Nanobody variants against a stress responsive protein from Limnohabitans

Target sequence: MIRHIVMWNLHEQAEGADKATNLEKAKALLLSCAQVVPGIRTFEVATATPGMDCTNDLVLHMLLDDAQVLAAYQNHPQHVAIKPFMKAVVKERRCMDFNVE

Starting nanobody, numbered sequentially along the chain: QVQLQESGGGLVQAGGSLRLSCAASGSIGFIILMGWYRQAPGKQRELVAAITHFRATVYANSVKGRFTISRDNAANTVYLQMNSLKPEDTAVYYCNVFLLNYSGEPEEYWGQGTQVTVSS

Computed backbone of the complex, before any changes:
């Protein structure tokens, strides 16, 4: 299986809104993609918890059956549709994909 | 073109309930996300609740357990059931629709806004 982990920092202002609004919208748009393809085992999205030692604003954690499922997710029309918004509000993106048992 | 028709706002006593609805019509394509934002005077607009085509939901922390979002996919309609209303819920509520049009391009639409006033 593959774990797909993405972490983002957002701009303080973008798309006519502040970071708090854009974080909740980004979370909702990411959740819209949670079931677009079979083989997504886990789909979690969260904002940074206040009081924790966090360097990022938003995290996506996925567990997927294999690399073909990951590619199908990334290329799904619904995932492609949210990219312009994500690109507009995201200051920095970090991603790590790795094999698990 | 897509048109949004909102209804259900008004004046209510604290502790009361309201149900907002928003129907999308026209050249809709595929609706990815429907939801509600609100804006109180002198404050920034904030997300209240959103629901995906698969009925996954997001709620602002201030409304969790009190508000329920639902959708009728056949009618392209989103509902917000607002229970246990508080004066701090007073705002203009805006319907928002994010969709993929027939050309495969993303589009976003906003309603005109519906006033919700909660008296103490």
């Amino acid at each position: 299986m593959i774990r797909h982990i993405v972490m983002w920092n957002l701009h303080e202002q973008a798309e006519g809104a502040d970071k708090a609004t854009n974080l909740e919208k980004a979370k909702a748009l990411l959740l819209s993609c949670a079931q677009v393809v079979p083989g997504i085992r886990t789909f979690e999205v969260a904002t940074a918890t206040p009081g924790m030692d966090c360097t990022n604003d938003l995290v996506l954690h996925m567990l997927l059956d294999d690399a073909q499922v990951l590619a199908a997710y990334q290329n799904h029309p619904q995932h492609v549709a949210i990219k312009p918004f994500m690109k507009a509000v995201v200051k920095e993106r970090r991603c790590m994909d790795f094999n698990v048992e | 073109q897509v048109q949004l028709q909102e209804s259900g706002g008004g004046l209510v006593q604290a502790g009361g309930s309201l149900r907002l609805s928003c129907a999308a019509s026209g050249s809709i394509g595929f609706i990815i996300l429907m939801g509600w934002y609100r804006q109180a005077p002198g404050k920034q607009r904030e997300l209240v609740a959103a629901i995906t085509h698969f009925r996954a939901t997001v709620y602002a922390n201030s409304v969790k357990g009190r508000f329920t979002i639902s959708r009728d996919n056949a009618a392209n309609t989103v509902y917000l059931q607002m229970n246990s209303l508080k004066p701090e819920d007073t705002a203009v509520y805006y319907c928002n629709v994010f969709l993929l049009n027939y050309s495969g391009e993303p589009e976003e639409y906003w309603g005109q806004g519906t006033q919700v006033t909660v008296s103490s």

All structures and binding effects described here came from computation, and none was measured.

1. Given S103G, the variant was expected to surpass the starting nanobody in binding the target. Neither the original Ser103 in CDR3 nor the glycine replacing it kept a steady hold on the target, so contacts did not explain the gain. Glycine allows backbone angles that other residues disfavor, which may have suited this loop. The variant became the current lead.

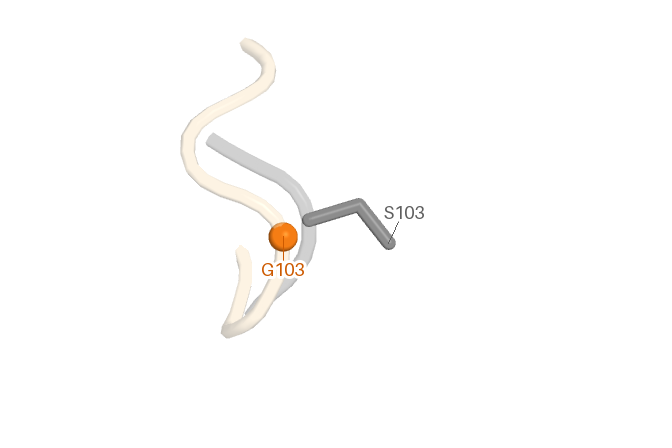
S103G, with no target residue near enough to draw; close-ups show the old side chain in gray, the new one in orange and target residues in blue. In every panel, a dashed line is a polar contact in that particular model; the text follows the consensus of the predictions, so the two can differ.

2. With P106R, predicted binding went down sharply. The binder's Pro106, in CDR3, had rested against target Ala81, and with arginine there the complex could no longer be modelled reliably. A long, charged side chain was probably a poor partner for that small nonpolar surface, and losing the proline ring may also have loosened the loop. Pro106 was kept.

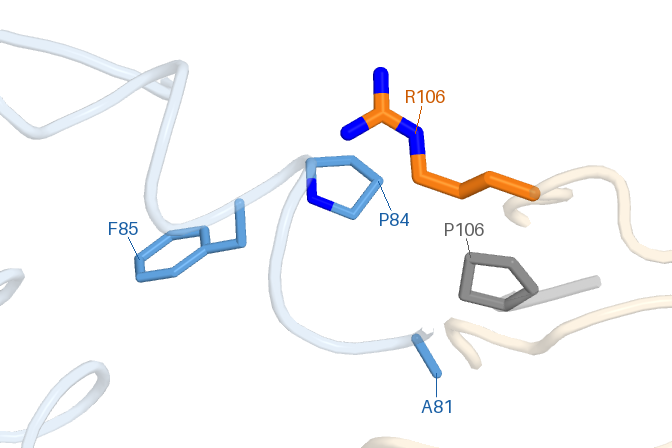
P106R beside target Ala81, Pro84 and Phe85.

3. The computed verdict on H53Q/V58L/F98M was greatly reduced binding. In the current lead, CDR2 residue His53 had only grazed target Ser32 and Gln78, while Val58 lay against target Glu24 and Ala28. Phe98 of CDR3 had covered a nonpolar patch formed by target Leu29, Ala81 and Ile82. The variant had no dependable docked structure. A longer leucine or the loss of the aromatic ring might have spoiled the fit, but the three changes could not be told apart, and all were dropped.

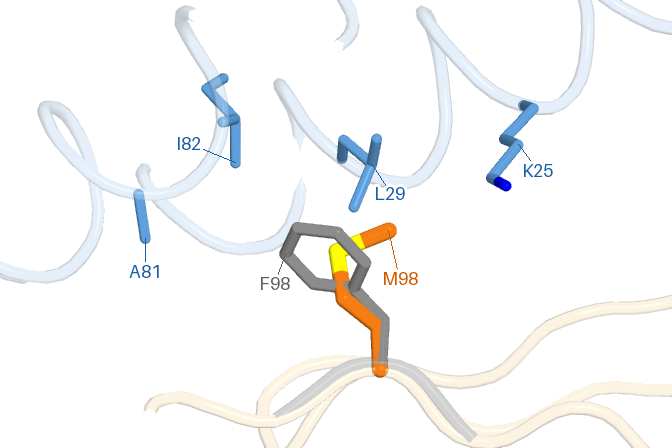
F98M near target Lys25, Leu29, Ala81 and Ile82, with the variant overlaid on the earlier design's pose.

4. For A50P, the prediction amounted to a large setback. The binder's Ala50, at the start of CDR2, had made only faint contact with target Ala28, yet the proline variant found no convincing placement on the target. Proline lacks a backbone NH and tends to disrupt β-strands, so the damage may have been to the structure supporting CDR2. Alanine stayed.

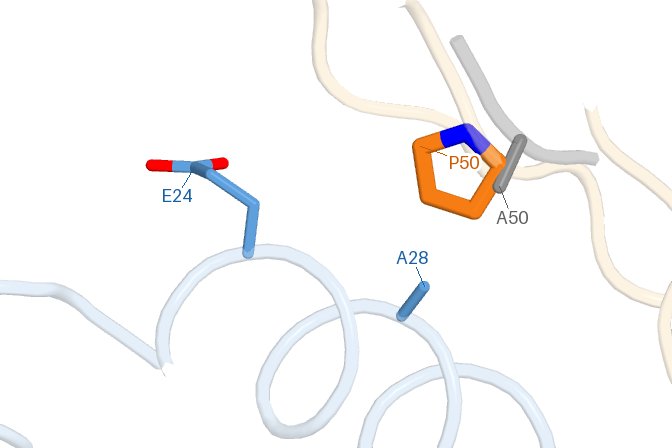
A50P near target Glu24 and Ala28, superimposed on the earlier design's pose.

5. As for T52L/F98I/P106L, the binder ended up with far worse predicted binding. Its Thr52, in CDR2, had sat against target Leu31 and Ser32, its Phe98 against Leu29, Ala81 and Ile82, and its Pro106 against Ala81. None of these contacts could be followed in the variant, whose position was too uncertain. All three replacements were hydrophobic, which suggested that nonpolar character alone could not stand in for the original shapes. The set was discarded without any one change being implicated.

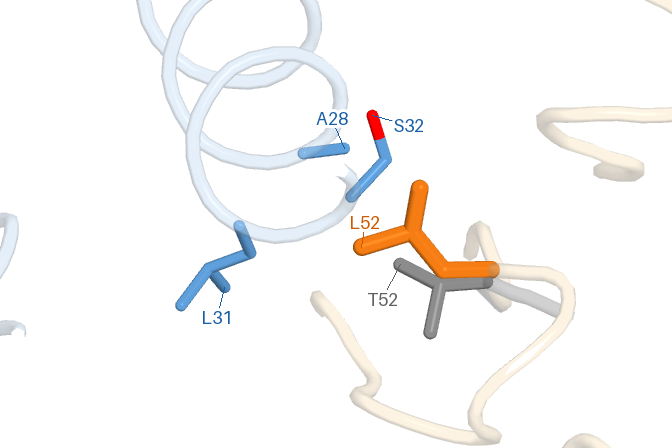
T52L among target Ala28, Leu31 and Ser32, drawn in the earlier design's pose.

6. The consequence of L33M for modelled complex formation was a large loss. Leu33, in the binder's CDR1, had nestled against Ala28 and Leu29 on a target helix. Methionine is similar in size and also nonpolar, but it gave no trustworthy binding arrangement. Its flexible, unbranched chain perhaps filled the space less snugly than the forked end of leucine. Leu33 was retained.

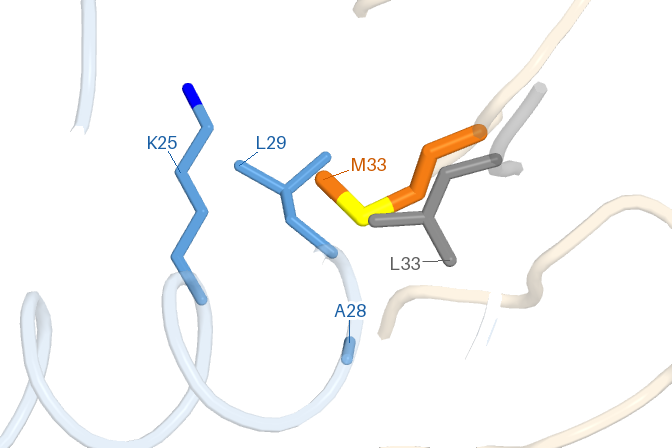
L33M beside target Lys25, Ala28 and Leu29.

7. Given L33F/L100I/P106L, the variant was expected to fall far short of the current lead. The changes affected the binder's Leu33 contact with target Ala28 and Leu29, its Leu100 contact with Pro77 and Ala81, and its Pro106 contact with Ala81. No clear binding mode remained. Reshaping side chains that faced two target helices at once may have upset a close fit, though the share of each change was unknown. None was carried forward.

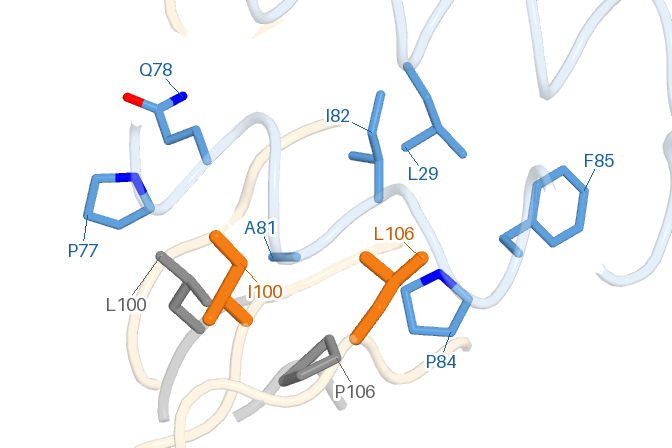
L100I and P106L with nearby target residues, including Pro77, Gln78, Ala81 and Ile82.

8. With L33Y, computed binding dropped steeply. The binder's leucine had met target Ala28 and Leu29, whereas the tyrosine variant could not be placed with any certainty. A rigid ring tipped with a hydroxyl was probably too large and too polar for that spot. Together with the methionine result, this pointed to a narrow requirement for shape. The current lead stood.

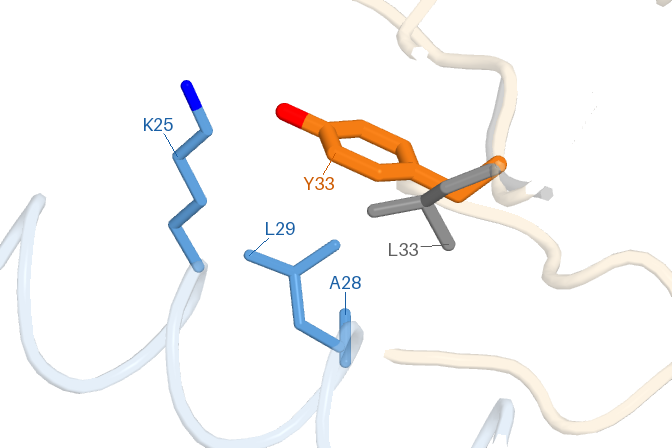
L33Y near target Lys25, Ala28 and Leu29, overlaid on the earlier design's pose.

9. The verdict on L33G was much weaker predicted binding. Glycine removed the binder side chain that had touched target Ala28 and Leu29, and no credible complex emerged. Crowding could hardly have been the cause here. Since smaller, larger and similarly sized replacements had all done poorly, leucine seemed to supply a well-matched nonpolar contact that the interface depended on. It was kept.

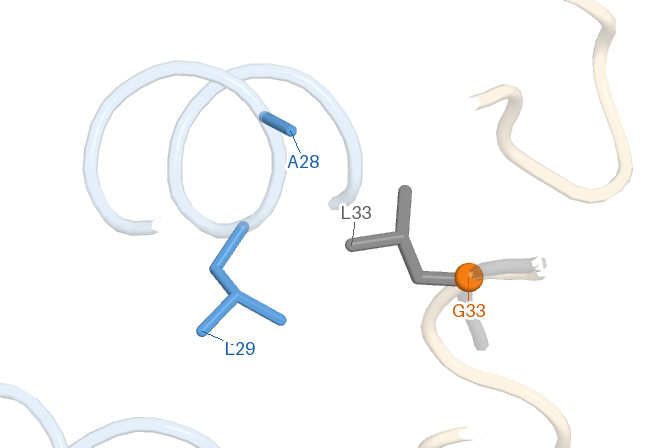
L33G opposite target Ala28 and Leu29, shown in the earlier design's pose.

10. In summary, T52I was a major predicted setback. The binder's Thr52 had lain against target Leu31 and Ser32, and with isoleucine the docking became unreliable. Both residues branch at the β-carbon, but isoleucine is larger and has no hydroxyl. The position may therefore have needed threonine's compactness, its polar group or both. The change was rejected.

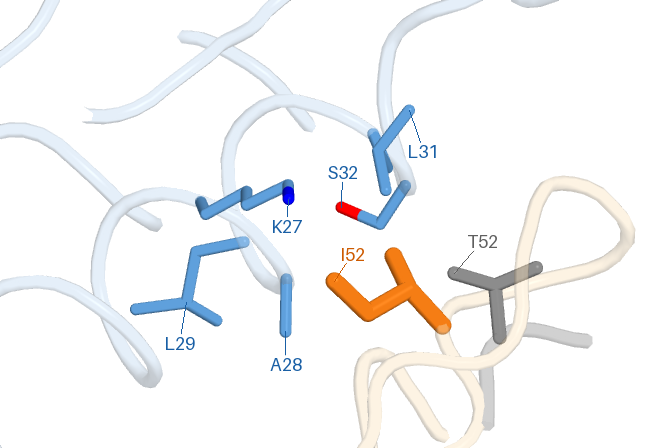
T52I near target Ala28, Leu31 and Ser32, superimposed on the earlier design's pose.

11. As for H53N, the binder was predicted to end up binding far better. Its His53 had just brushed target Ser32 and Gln78, and Asn53 had no persistent target contact in this variant. Elsewhere, binder Leu47 gained a backbone hydrogen bond to target Thr21, and binder Ala56 came against target Leu31. The contacts of binder Tyr37 with target Thr21 and of binder Phe98 with target Ile82 were lost. The benefit thus seemed indirect, with the smaller residue perhaps letting CDR2 and the framework settle differently. This variant became the current lead, carrying S103G and H53N.

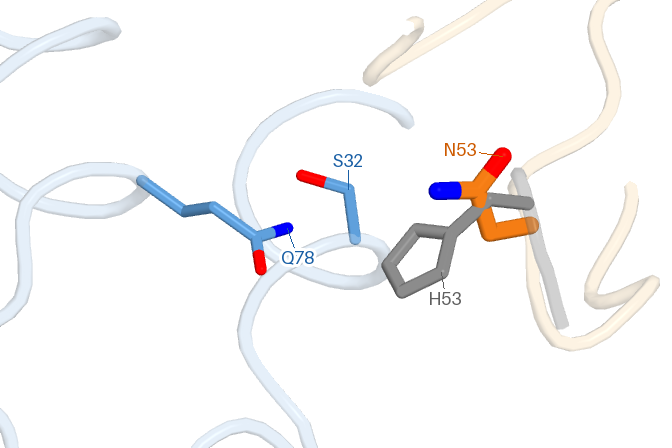
H53N with target Ser32 and Gln78.

12. The modelled consequence of I28V/F54N/G104L for complex formation was a gain. In CDR2, Phe54 had leaned on target Gln35. Asn54 instead hydrogen-bonded to Gln35 and to the backbone of target Leu31, while resting against Ser32. A small amide plausibly suited this polar helix end better than an aromatic ring. In CDR3, Leu104 reached target Pro77, where glycine had made no steady contact. Position 28 of CDR1 stayed clear of the target as either isoleucine or valine.

Nearby, binder Ile32 picked up a contact with target Gln78, binder Leu47 settled against target Thr21, and binder Thr52 traded target Leu31 for Ala28. The changes at 54 and 104 both offered reasonable explanations, but neither was tested alone. All three entered the current lead.

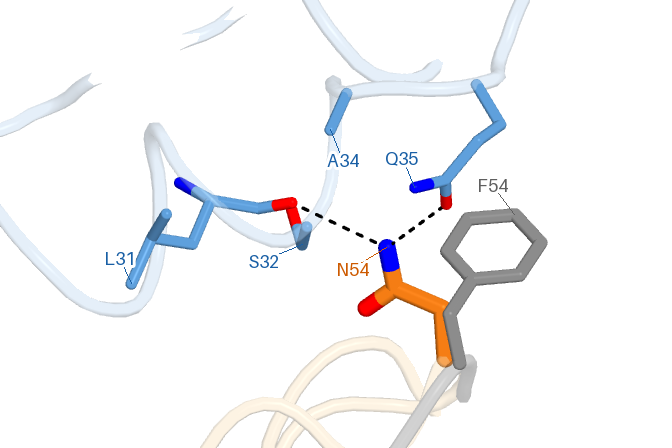
F54N with target Leu31, Ser32, Ala34 and Gln35.

13. Given P106I, the variant was expected to fall short of the current lead in binding the target. The binder's Ile106 touched target Ala81 just as Pro106 had, so the contacts did not account for the decline. As with arginine earlier, the missing ring may have left CDR3 less well organized, although this nonpolar replacement was less costly. Proline remained.

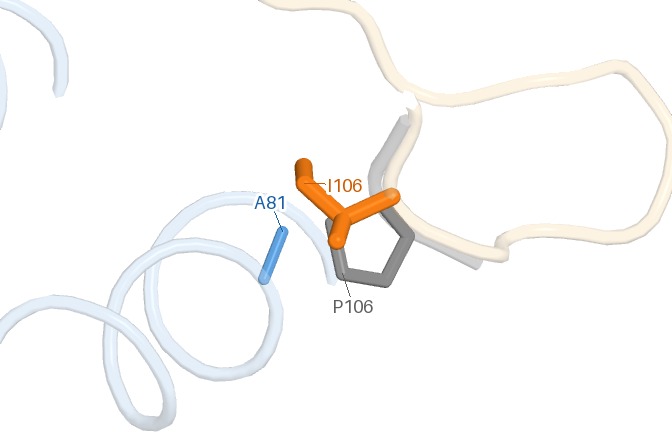
P106I next to target Ala81.

14. With L33H/V58E/P106F, predicted binding went down heavily. Binder Leu33 had contacted target Ala28 and Leu29, Val58 had contacted Glu24, Lys27 and Ala28, and Pro106 had contacted Ala81. The variant's placement was too doubtful to read new contacts from. Glutamate at 58 might have paired with target Lys27, but it could equally have been repelled by Glu24. Its effect could not be separated from changes at two positions already found sensitive, and the set was dropped.

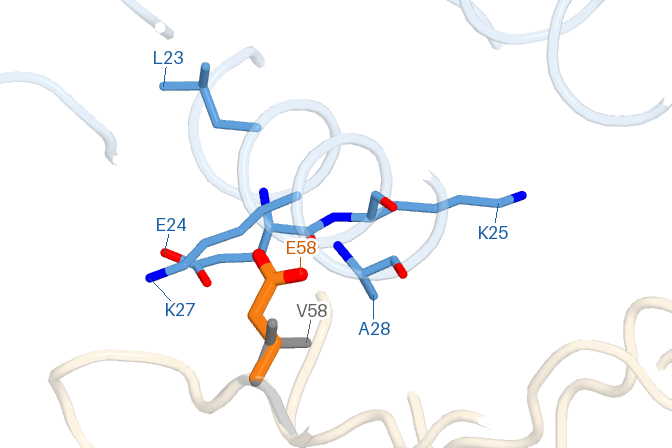
V58E near target Glu24, Lys27 and Ala28, overlaid on the earlier design's pose.

15. The computed verdict on I32F/T52N/V58P was severely reduced binding. The binder's Ile32, in CDR1, had met target Gln78, its Thr52 had met Ala28 and Ser32, and its Val58 had met Glu24, Lys27 and Ala28. No well-defined complex formed in the prediction. Added bulk at 32, a different polar shape at 52 or a proline in the strand at 58 could each have been responsible. The current lead was unchanged.

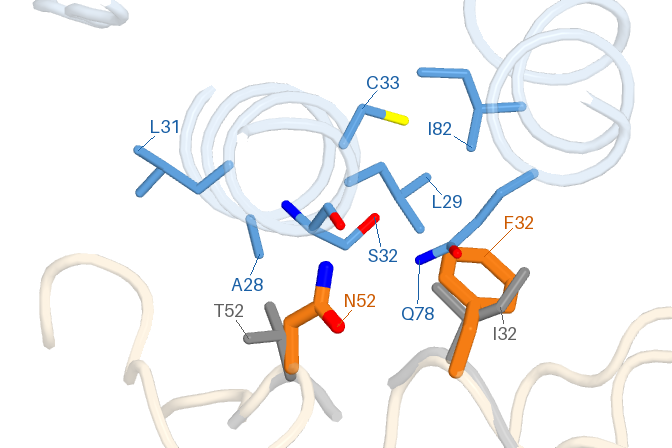
I32F and T52N near target residues including Ala28, Ser32 and Gln78, drawn in the earlier design's pose.

16. Y59F came out as a neutral change in predicted binding. The binder's Tyr59, at the end of CDR2, had only skimmed target Glu24, and phenylalanine did the same. The hydroxyl apparently added little at this edge of the interface. With no advantage to the change, tyrosine stayed.

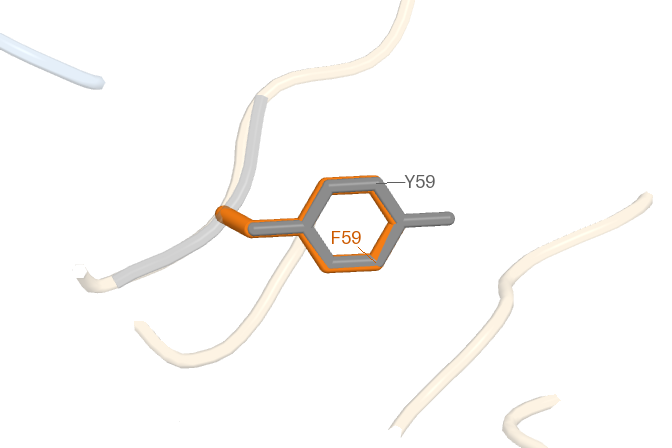
Y59F, with no target residue close enough to be drawn.

17. As for E108K, the binder ended up binding far worse in the prediction. Its Glu108, in CDR3, had formed a salt bridge with target Lys25, and the lysine variant had no reliable bound position. Reversing the charge removed that attraction and would have set two positive groups near each other, a likely reason for the loss. Glu108 was kept.

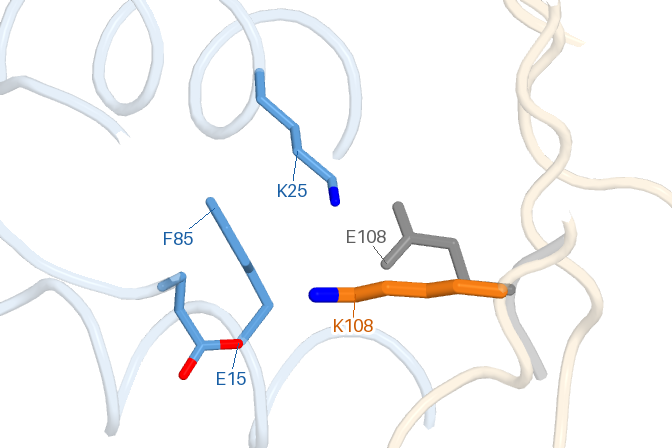
E108K near target Glu15, Lys25 and Phe85, superimposed on the earlier design's pose.

18. The predicted consequence of T52K for complex formation was a large loss. The binder's Thr52 had fitted against target Ala28 and Ser32, and lysine left the docking unresolved. Nonpolar isoleucine and charged lysine had now each done poorly alone, and both are larger than threonine, so limited room against the helix was a reasonable inference. Threonine was retained.

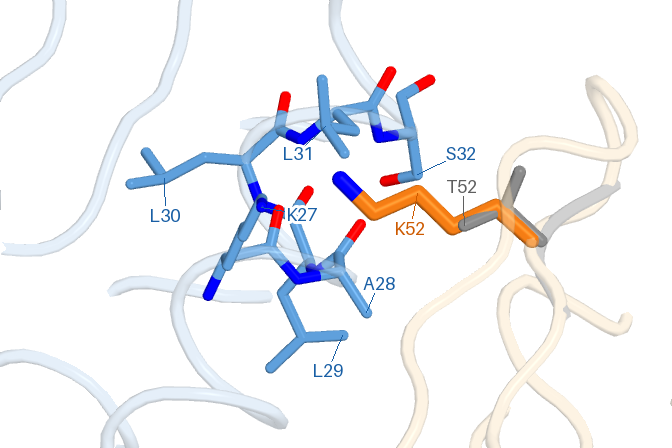
T52K near target Lys27, Ala28, Leu31 and Ser32, shown in the earlier design's pose.

The best design overall was variant 12, which carried I28V/H53N/F54N/S103G/G104L. It had a confidently modelled interface and was predicted to bind far better than the starting nanobody.

Final sequence: QVQLQESGGGLVQAGGSLRLSCAASGSVGFIILMGWYRQAPGKQRELVAAITNNRATVYANSVKGRFTISRDNAANTVYLQMNSLKPEDTAVYYCNVFLLNYGLEPEEYWGQGTQVTVSS

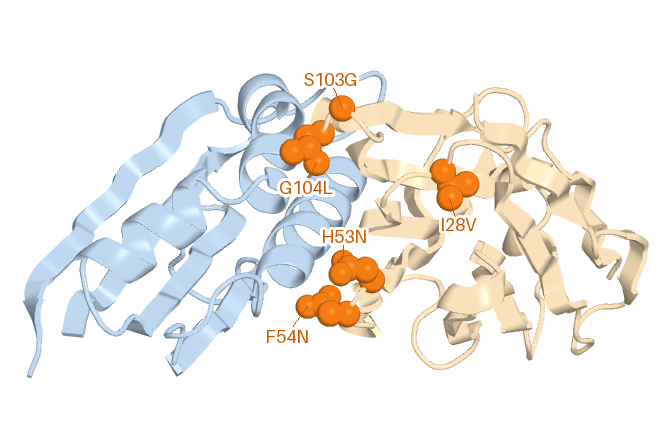
The whole final complex, with the target in pale blue, the binder in pale orange and side chains that differ from the start as orange spheres.

For this target, the predictions favored closely fitted side chains along the helix bearing Ala28, Leu29 and Ser32. The evidence was strongest for leucine at binder position 33 and a compact threonine at 52, with binder Glu108 supplying a negative charge opposite target Lys25. Binder Val58 and Phe98 also lay against this helix, though they were only ever changed alongside other residues.

Around target Leu31, Gln35 and Gln78, small polar amides were favored at binder positions 53 and 54. In the final model, Asn53 hydrogen-bonded to target Gln78, and Asn54 to Gln35 and the Leu31 backbone. Only the change at 53 was shown to help on its own. Target Pro77 and Ala81 were covered by nonpolar CDR3 residues, Leu100, Leu104 and Pro106, with glycine preferred over serine at 103. Binder Phe30 and Ile32 flanked target Gln78. The framework also took part, through Tyr37 and Leu47 at target Thr21 and through Gln44 hydrogen bonds to target Gln13 and the Gly16 backbone.

The predictions argued against replacing binder Leu33 or Pro106, enlarging residue 52, putting proline at 50 or reversing the charge at 108. Even seemingly mild hydrophobic swaps were costly at these closely fitted contacts, whereas the modelled gains came from changes around their edges.